# Mutating a minibinder against riboflavin synthase

The target was bacterial riboflavin synthase: MFTGIVQTTAQVREIRDEGQLRRLTLQVPPTNLRALERGASIAINGVCLTATEFDSAAGWVSFDVIFETLDKTNLGKLTTGDKVNLERSLTFGSEIGGHIVSGHIQTTATLTKLVREQHNVSMALSLDKSWLPYILAKGYIGIEGCSLTVGEVTDSGFNLYLIPETLAITTLGDKREGDVLNIELDQQTLTIIKTVERVMAQRFAAVCADNNVVAN

The starting minibinder was: NLEEEYEELKEEDEELNAKLMELLAEFLKNLDEYEKNPDAYREIMKEFREILREIREVRQKIIEVIRKQ

The predicted pose of the binder on its target:
């Protein structure tokens, strides 16, 4: 379980691709790996990964990333030297955690407009329109592992307004127009809204079928 | 105090989830009305979205309380 509050940034130290598997090794401040155990969950840019090998004193950790994850997230676009957001799994409050941040990325969005105003940044993000019904204005959304407030929802995406603290402690301060960001939608919102939409679609299909039964 | 705040937020979360389930039951019970009235359907969808937003907000506050301990 994750909170969506990034604990540190880490740097890609090494990437080894072996078929449909990517072995990703990150350089991490040693204090952030304290008491790390084999098999621990760590969110990288909001993607829940399992630590396979590590050295807490030397400050590195490795993950095996399967093709589906590389295809659906920006982890497939990483190169050596890139920075990523890191959050270690929260163990307390597991009942609540299943509904906060799961580390399951649904899609990516493209940063289409970035405006810097003295101490703040605003961003416009674009993604497939099919996701827009599940993005709530003034609600929360996971962006690169950060739980952020949604600004306006537009015809092609949504806006974010970032404060200096977020920009300083995450990779969001380094983003540029054209960058691809991982998006985690609220799971409860997805479940409820999709269920309601499915029920109504089935009702329309049933009504159309009944009307078509009329003899020709 | 933090423990009291945590319990109040947990109660709010439970109340909001109960309201969400009641709204879902109302929707399922009255499908004919929503099928025939697009404005009513749009309005109940707004209600679903608002409750979901409120639940998310409460859960973020709970996380903040946990982290202060």
């Amino acid at each position: 379980m994750f909170t969506g509050i990034v604990q540190t940034t880490a740097q890609v130290r090494e990437i080894r691709d072996e078929g449909q598997l990517r072995r990703l090794t990150l350089q991490v401040p040693p204090t952030n790996l304290r008491a790390l155990e084999r098999g621990a969950s760590i969110a990288i840019n909001g993607v829940c990964l399992t630590a396979t090998e590590f050295d807490s004193a030397a400050g590195w950790v490795s993950f095996d990333v399967i093709f589906e994850t590389l295809d659906k997230t920006n982890l497939g676009k990483l190169t050596t030297g890139d920075k990523v957001n890191l959050e270690r799994s929260l163990t307390f409050g597991s009942e609540i955690g299943g509904h906060i941040v799961s580390g399951h990325i649904q899609t990516t969005a493209t940063l289409t407009k970035l405006v810097r105003e003295q101490h703040n940044v605003s961003m416009a993000l674009s993604l497939d329109k099919s996701w827009l019904p599940y993005i709530l204005a003034k609600g929360y959304i996971g962006i690169e592992g950060c739980s952020l407030t949604v600004g306006e929802v537009t015809d092609s995406g949504f806006n974010l307004y970032l404060i200096p603290e977020t920009l300083a402690i995450t990779t969001l301060g380094d983003k540029r127009e054209g960058d691809v960001l991982n998006i985690e939608l609220d799971q409860q919102t997805l479940t409820i809204i999709k269920t309601v939409e499915r029920v109504m679609a089935q009702r329309f299909a049933a009504v159309c079928a009944d009307n078509n039964v009329v003899a020709n | 105090n933090l423990e009291e705040e945590y319990e109040e937020l947990k109660e709010e979360d439970e109340e909001l989830n109960a309201k969400l389930m009641e709204l879902l039951a109302e929707f399922l019970k009255n499908l004919d009305e929503y099928e025939k009235n697009p404005d009513a359907y749009r309005e109940i969808m707004k209600e679903f979205r608002e409750i979901l937003r409120e639940i998310r907000e409460v859960r973020q506050k709970i996380i903040e309380v946990i982290r202060k301990q």

All structures, and all verdicts on whether a mutation strengthened, weakened or preserved binding, were computed rather than measured.

## Variant 1: L20T

Once L20T was in the sequence, predicted affinity was lower. In the starting template, L20 on the binder's first helix lay against target Q188 and I192, whereas the threonine version could not be placed reliably on the target. Threonine is shorter and more polar, so it probably covered I192 poorly.

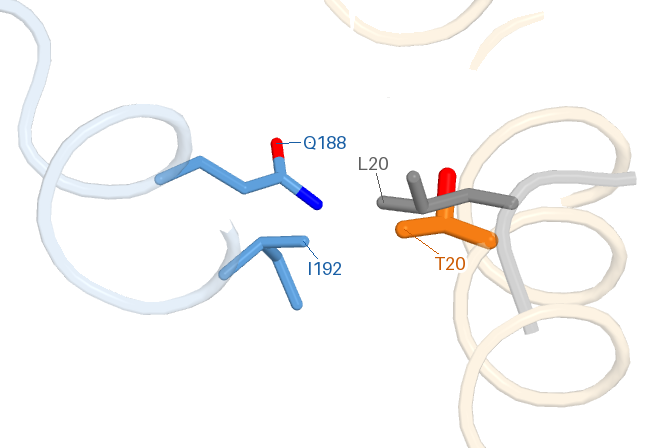
Binder mutation L20T, with the old side chain in gray, the new one in orange and target residues Q188 and I192 in blue. Here and below, any dashes link polar atoms that lie close in one sampled model; the description keeps to bonds found in a majority of the models.

## Variant 2: R53V

Modelled binding improved after R53V. On the binder's second helix, arginine had touched target K138 and G139, while valine touched K138 and L136. A compact hydrocarbon plausibly suited that leucine and spared the lysine a positive neighbour. Other contacts shifted too: binder L52 reached target L136 but left I192, binder R56 gained a hydrogen bond to target T149, and binder R49 lost one to the target's P133 backbone. This variant became the template.

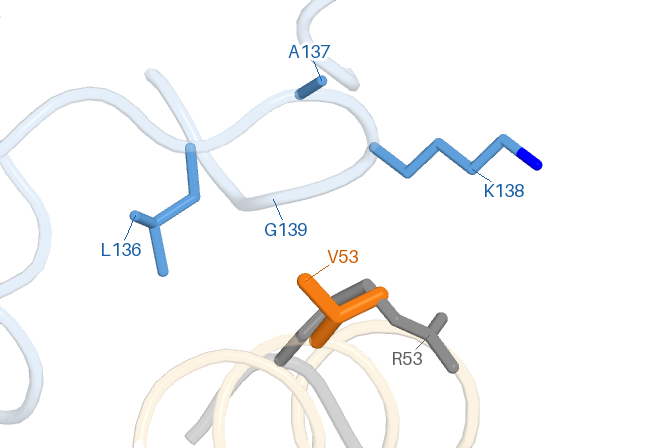
R53V beside target L136, A137, K138 and G139.

## Variant 3: L52Q

The L52Q variant was predicted to bind far less tightly than the template. L52, on the second helix, had nestled among target L136, Q188 and T189. Glutamine yielded no trustworthy arrangement of the complex, so there were no new contacts to inspect. A likely cost was burying an amide without suitable hydrogen-bond partners. Leucine stayed.

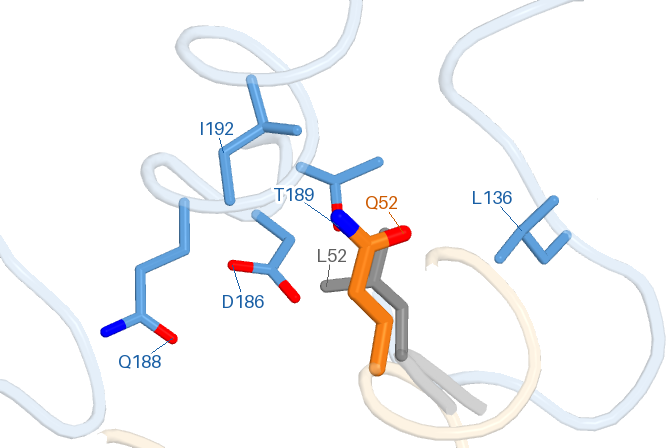
L52Q among target L136, D186, Q188, T189 and I192.

## Variant 4: R56M

R56M came out as a large predicted improvement on the template. This second-helix arginine had rested on target G139 and Y140 and hydrogen-bonded to S147, T149 and the L148 backbone. Methionine gave up those bonds, kept G139 and Y140, and added L136 and D186. Nearby, binder L52 picked up target I193, and binder V53 picked up target G139.

Arginine is bulky and costly to strip of water, so a smaller, uncharged residue may simply have fitted better, even without the hydrogen bonds. R56M joined R53V in the template.

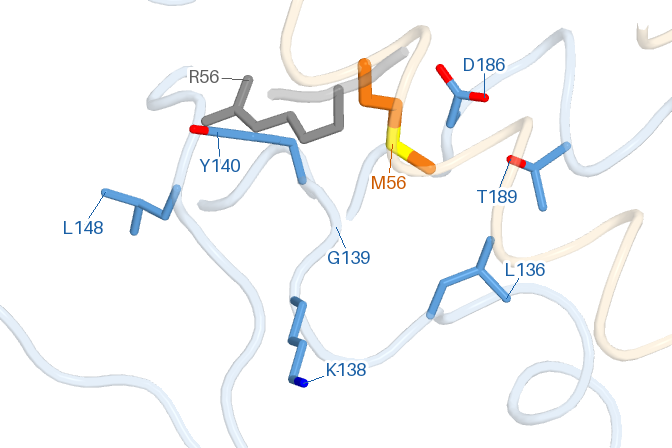
R56M with surrounding target residues, including L136, G139, Y140 and D186.

## Variant 5: Q60M

Carrying Q60M, the modelled complex appeared about as stable as the template. Glutamine, one turn along from binder M56, had touched target Y140 and hydrogen-bonded to S147. Methionine touched both and reached target I100 as well. The extra nonpolar contact may have just offset the lost bond, and the template was left alone.

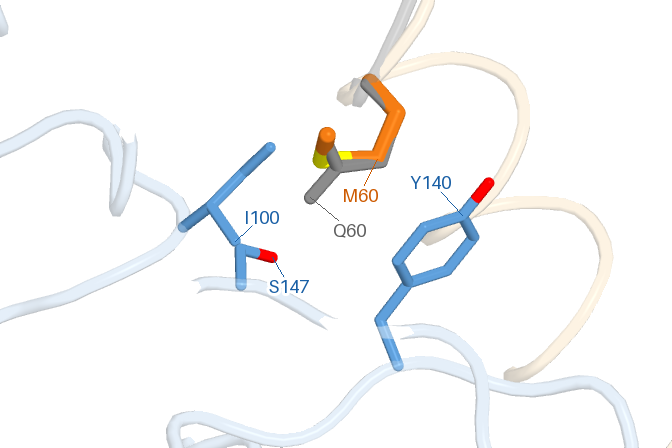
Q60M near target I100, Y140 and S147.

## Variant 6: M56Q

Introducing M56Q was predicted to leave binding intact. Methionine had contacted target L136, G139, Y140 and D186. Glutamine stayed against D186 and formed hydrogen bonds with it, with T189 and with the Y140 backbone.

Since a polar residue did about as well, the earlier gain probably owed more to shedding arginine's charge or bulk than to hydrophobicity as such. The template kept M56.

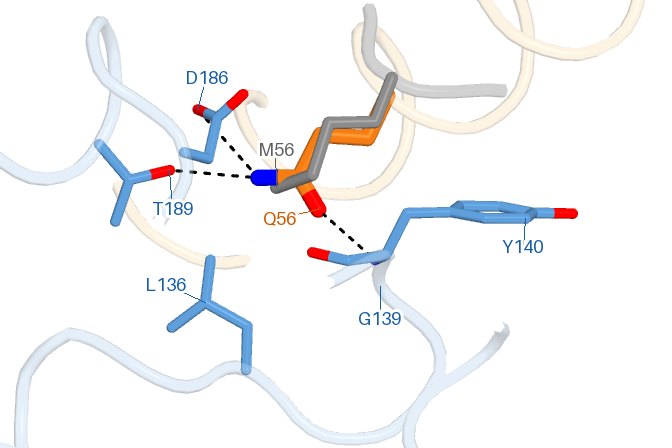
M56Q alongside target L136, G139, Y140, D186 and T189.

## Variant 7: Q60R

With Q60R in place, computed affinity was essentially unchanged. Arginine preserved glutamine's contact with target Y140 and its hydrogen bond to S147, while adding a bond to the S147 backbone and contact with I100. Those additions perhaps only repaid the cost of partly burying a charge. The mutation was not adopted.

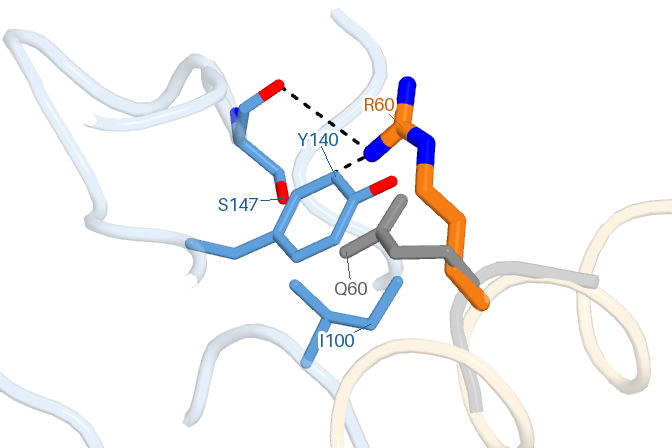
Q60R next to target I100, Y140 and S147.

## Variant 8: K10R+Y41E+L52T+Q60E

Predicted binding deteriorated sharply after K10R+Y41E+L52T+Q60E. Binder K10, on the first helix, had only grazed target E95 and I96. On the second, Y41 had covered target V196 and M200, L52 had met L136, Q188, T189 and I193, and Q60 had engaged Y140 and S147.

No dependable binding geometry emerged, and the set was dropped. L52T was a natural suspect after L52Q, but Y41E also put a charge against hydrophobic surface, so the blame could not be assigned.

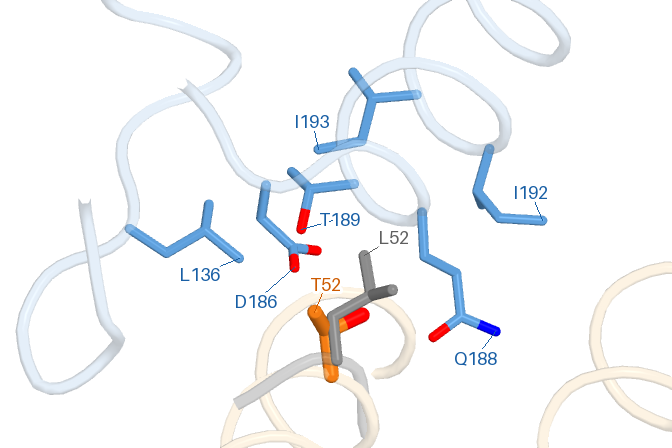
L52T, with the variant overlaid on the template's pose, among target L136, D186, Q188, T189, I192 and I193.

## Variant 9: L31D

The L31D variant was expected to bind about as tightly as the template. At this first-helix position, both leucine and aspartate touched target V199 and R203, although neighbouring binder D32 lost its salt bridge to R203. The nearby positive charge may have made an acid tolerable in place of a hydrophobe. L31 was retained.

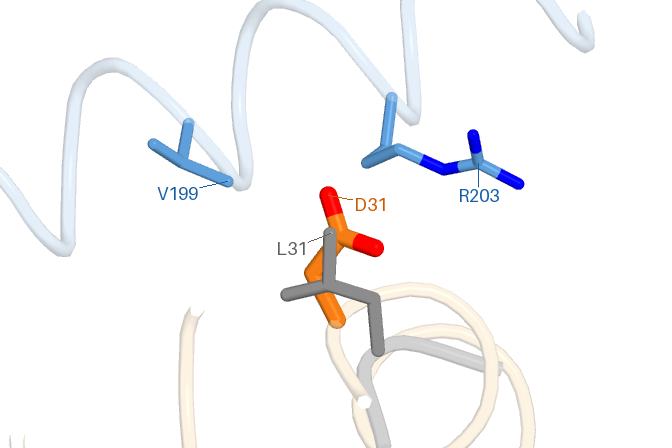
L31D facing target V199 and R203.

## Variant 10: F27S

F27S registered as a predicted step back from the template. From the first helix, the phenyl ring had spanned target V196, V199 and M200, whereas serine hardly reached V196. Binder L31 gained contact with M200, but binder Y41 lost V196. Serine was probably too small and polar to cover this hydrophobic stretch of target helix, and F27 stayed.

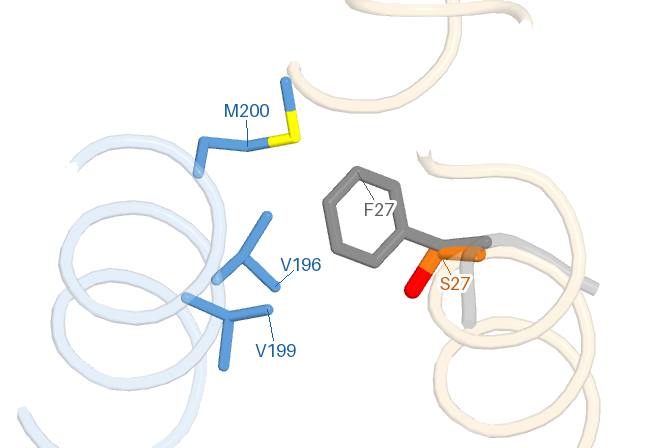
F27S opposite target V196, V199 and M200.

## Variant 11: Y6N+F27Y+D32E+F48Y

With Y6N+F27Y+D32E+F48Y, the computed complex looked far less stable than the template. Binder Y6 had merely brushed target E95, and binder D32 had paired with target R203. The binder's F27 had lain over target V196, V199 and M200, and its second-helix F48 over I192 and V196.

The variant found no convincing placement and was discarded. Phenylalanine to tyrosine looks conservative, but here it may have forced hydroxyls against nonpolar surface. None of the four mutations was tested alone, so that remained a guess.

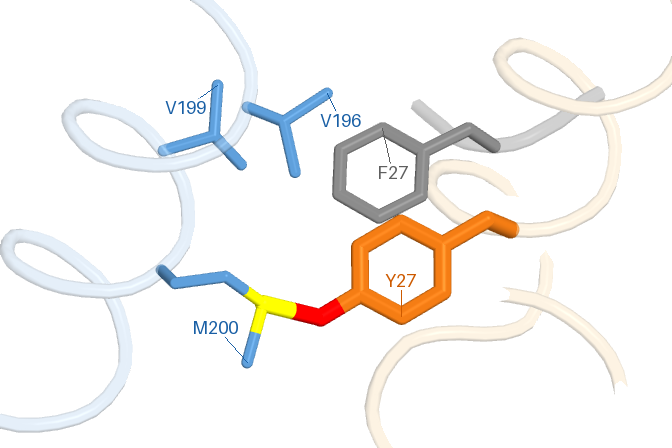
F27Y with target V196, V199 and M200.

## Variant 12: Y34F

Making the Y34F mutation left predicted binding about where it was. Either ring, projecting from the first helix, made only glancing contact with target M200, which suggested that the hydroxyl contributed little. The template kept tyrosine.

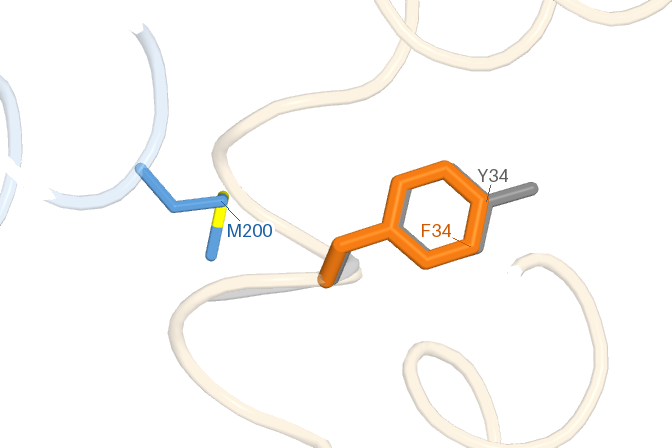
Y34F beside target M200.

## Variant 13: Y6R+L20I+R49E+I62V

Once Y6R+L20I+R49E+I62V was in, expected affinity was about the same. Binder position 6 still skimmed target E95, position 49 still met L136 despite the charge reversal, and position 62 still met I96. Binder I20 held on to target I192 but lost Q188.

Set beside L20T, this hinted that position 20 could accept a branch near the backbone if the side chain stayed hydrophobic and leucine-sized, although effects within the set could have cancelled. None was carried forward.

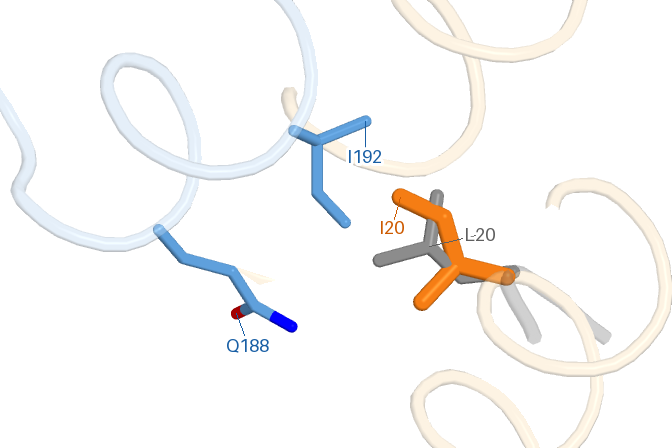
L20I against target Q188 and I192.

## Variant 14: L52M

Computed binding weakened after L52M. Methionine kept leucine's contacts with target L136, T189 and I193 and exchanged Q188 for I192, while binder V53 lost touch with target K138. Those contacts did not clearly explain the drop. Together with L52Q, it suggested that the site favored leucine's branched shape as well as its hydrophobicity, and L52 remained.

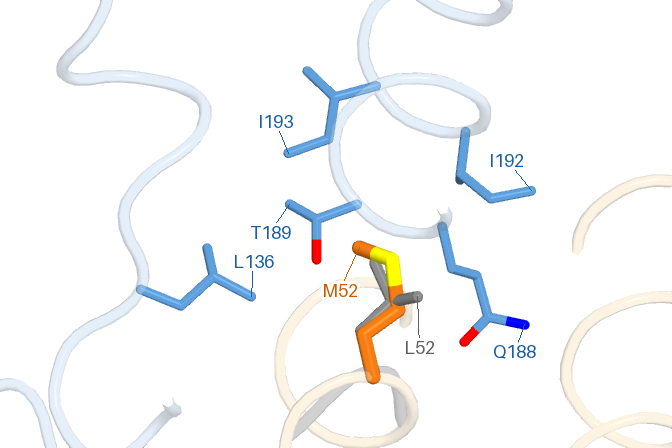
L52M amid target L136, Q188, T189, I192 and I193.

## Variant 15: E35V+R49K+E57G+Q60M

The E35V+R49K+E57G+Q60M variant was predicted to bind more tightly than the template. On the first helix, E35 had touched target R203 and F204, forming a salt bridge with R203. Valine gave up the bridge, kept both neighbours and added M200. On the second helix, K49 kept target L136 and gained I193. Binder E57 had only skirted target K138 and Y140, and glycine skirted Y140 alone. Binder M60 lay against target Y140 and S147 without glutamine's hydrogen bond.

Broader nonpolar contact at positions 35 and 49 was a plausible cause, particularly as Q60M alone had been neutral, but no single mutation could be credited. All four entered the template.

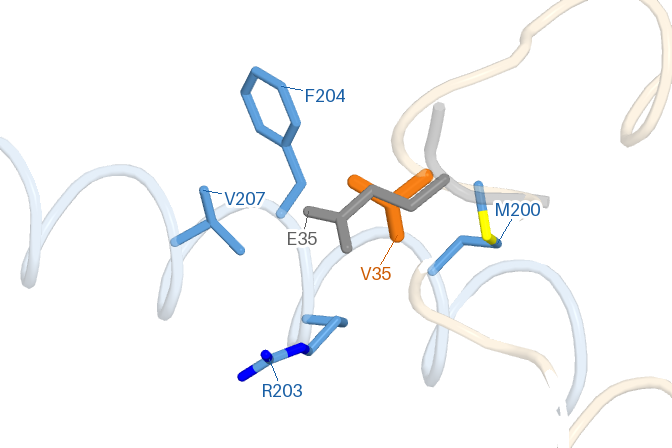
E35V near target M200, R203, F204 and V207.

## Variant 16: N17Q+L28M+V35L+I66W

Bearing N17Q+L28M+V35L+I66W, the modelled complex seemed roughly as stable as the new template. Binder Q17 maintained the hydrogen bond to target Q188, while binder M28 and W66 stayed on target V199 and I96, respectively. Binder L35 extended to target V207 on top of M200, R203 and F204. Elsewhere, binder L31 gained target M200, and binder R59 lost its bond to target Q188. There was apparently room for longer side chains but no net reward, and the set was not kept.

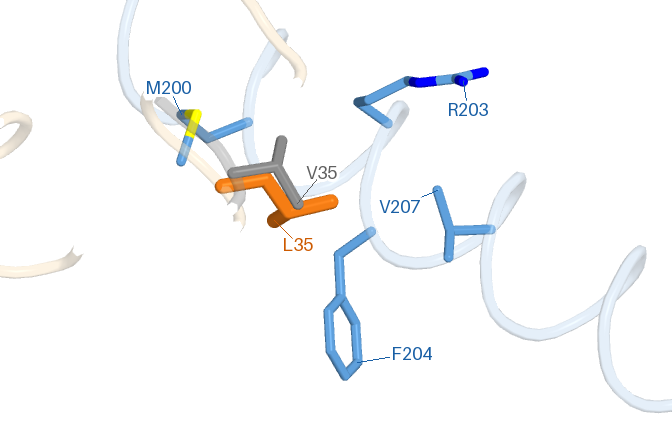
V35L alongside target M200, R203, F204 and V207.

## Variant 17: R59K

Introducing R59K was expected to preserve binding. On the second helix, lysine kept arginine's hydrogen bond to target Q188 and leaned on I100 instead of G98, while binder I55 came into contact with Q188. Either long, basic side chain seemed able to serve, and R59 stayed.

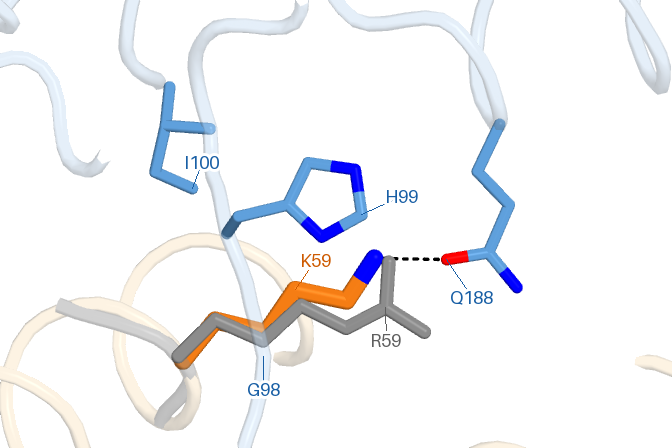
R59K with target G98, H99, I100 and Q188.

## The final design

The best design overall was variant 15, which carried E35V+R49K+R53V+R56M+E57G+Q60M relative to the start. It was predicted to bind far better than the starting binder, with a confidently modelled interface.

Its sequence was: NLEEEYEELKEEDEELNAKLMELLAEFLKNLDEYVKNPDAYREIMKEFKEILVEIMGVRMKIIEVIRKQ

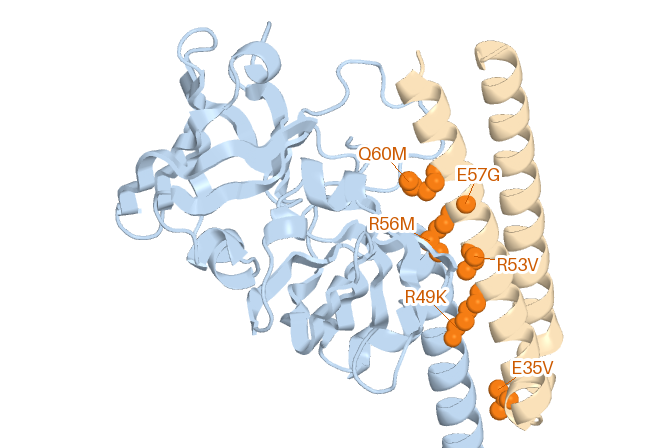
The whole final complex, with the target in pale blue, the binder in pale orange and side chains that differ from the start as orange spheres.

## What this target wants from a binder

The predictions favored hydrophobic cover along the target's helical surface from Q188 to F204, supplied by binder residues including L20, F27, V35, Y41, M45, F48 and L52. The clearest preferences were leucine at 52, a large nonpolar group such as phenylalanine at 27, and leucine or perhaps isoleucine at 20. Y41 and F48 were changed only in combinations, so their individual importance was less certain.

Against target L136 and the K138 to Y140 strand, the predictions favored uncharged side chains over arginine: valine at binder position 53, and methionine or glutamine at 56. Binder N17 and R59 offered hydrogen bonds to target Q188 and tolerated similar donors, while positions 31, 34 and 60 were also permissive.

The changes to avoid, by these predictions, were polar replacements at 20, 27 and 52, and even methionine at 52. Extra hydrogen bonds or bulk were no guarantee of progress, and the largest predicted gain from a single mutation came from replacing a well-bonded arginine with a neutral residue.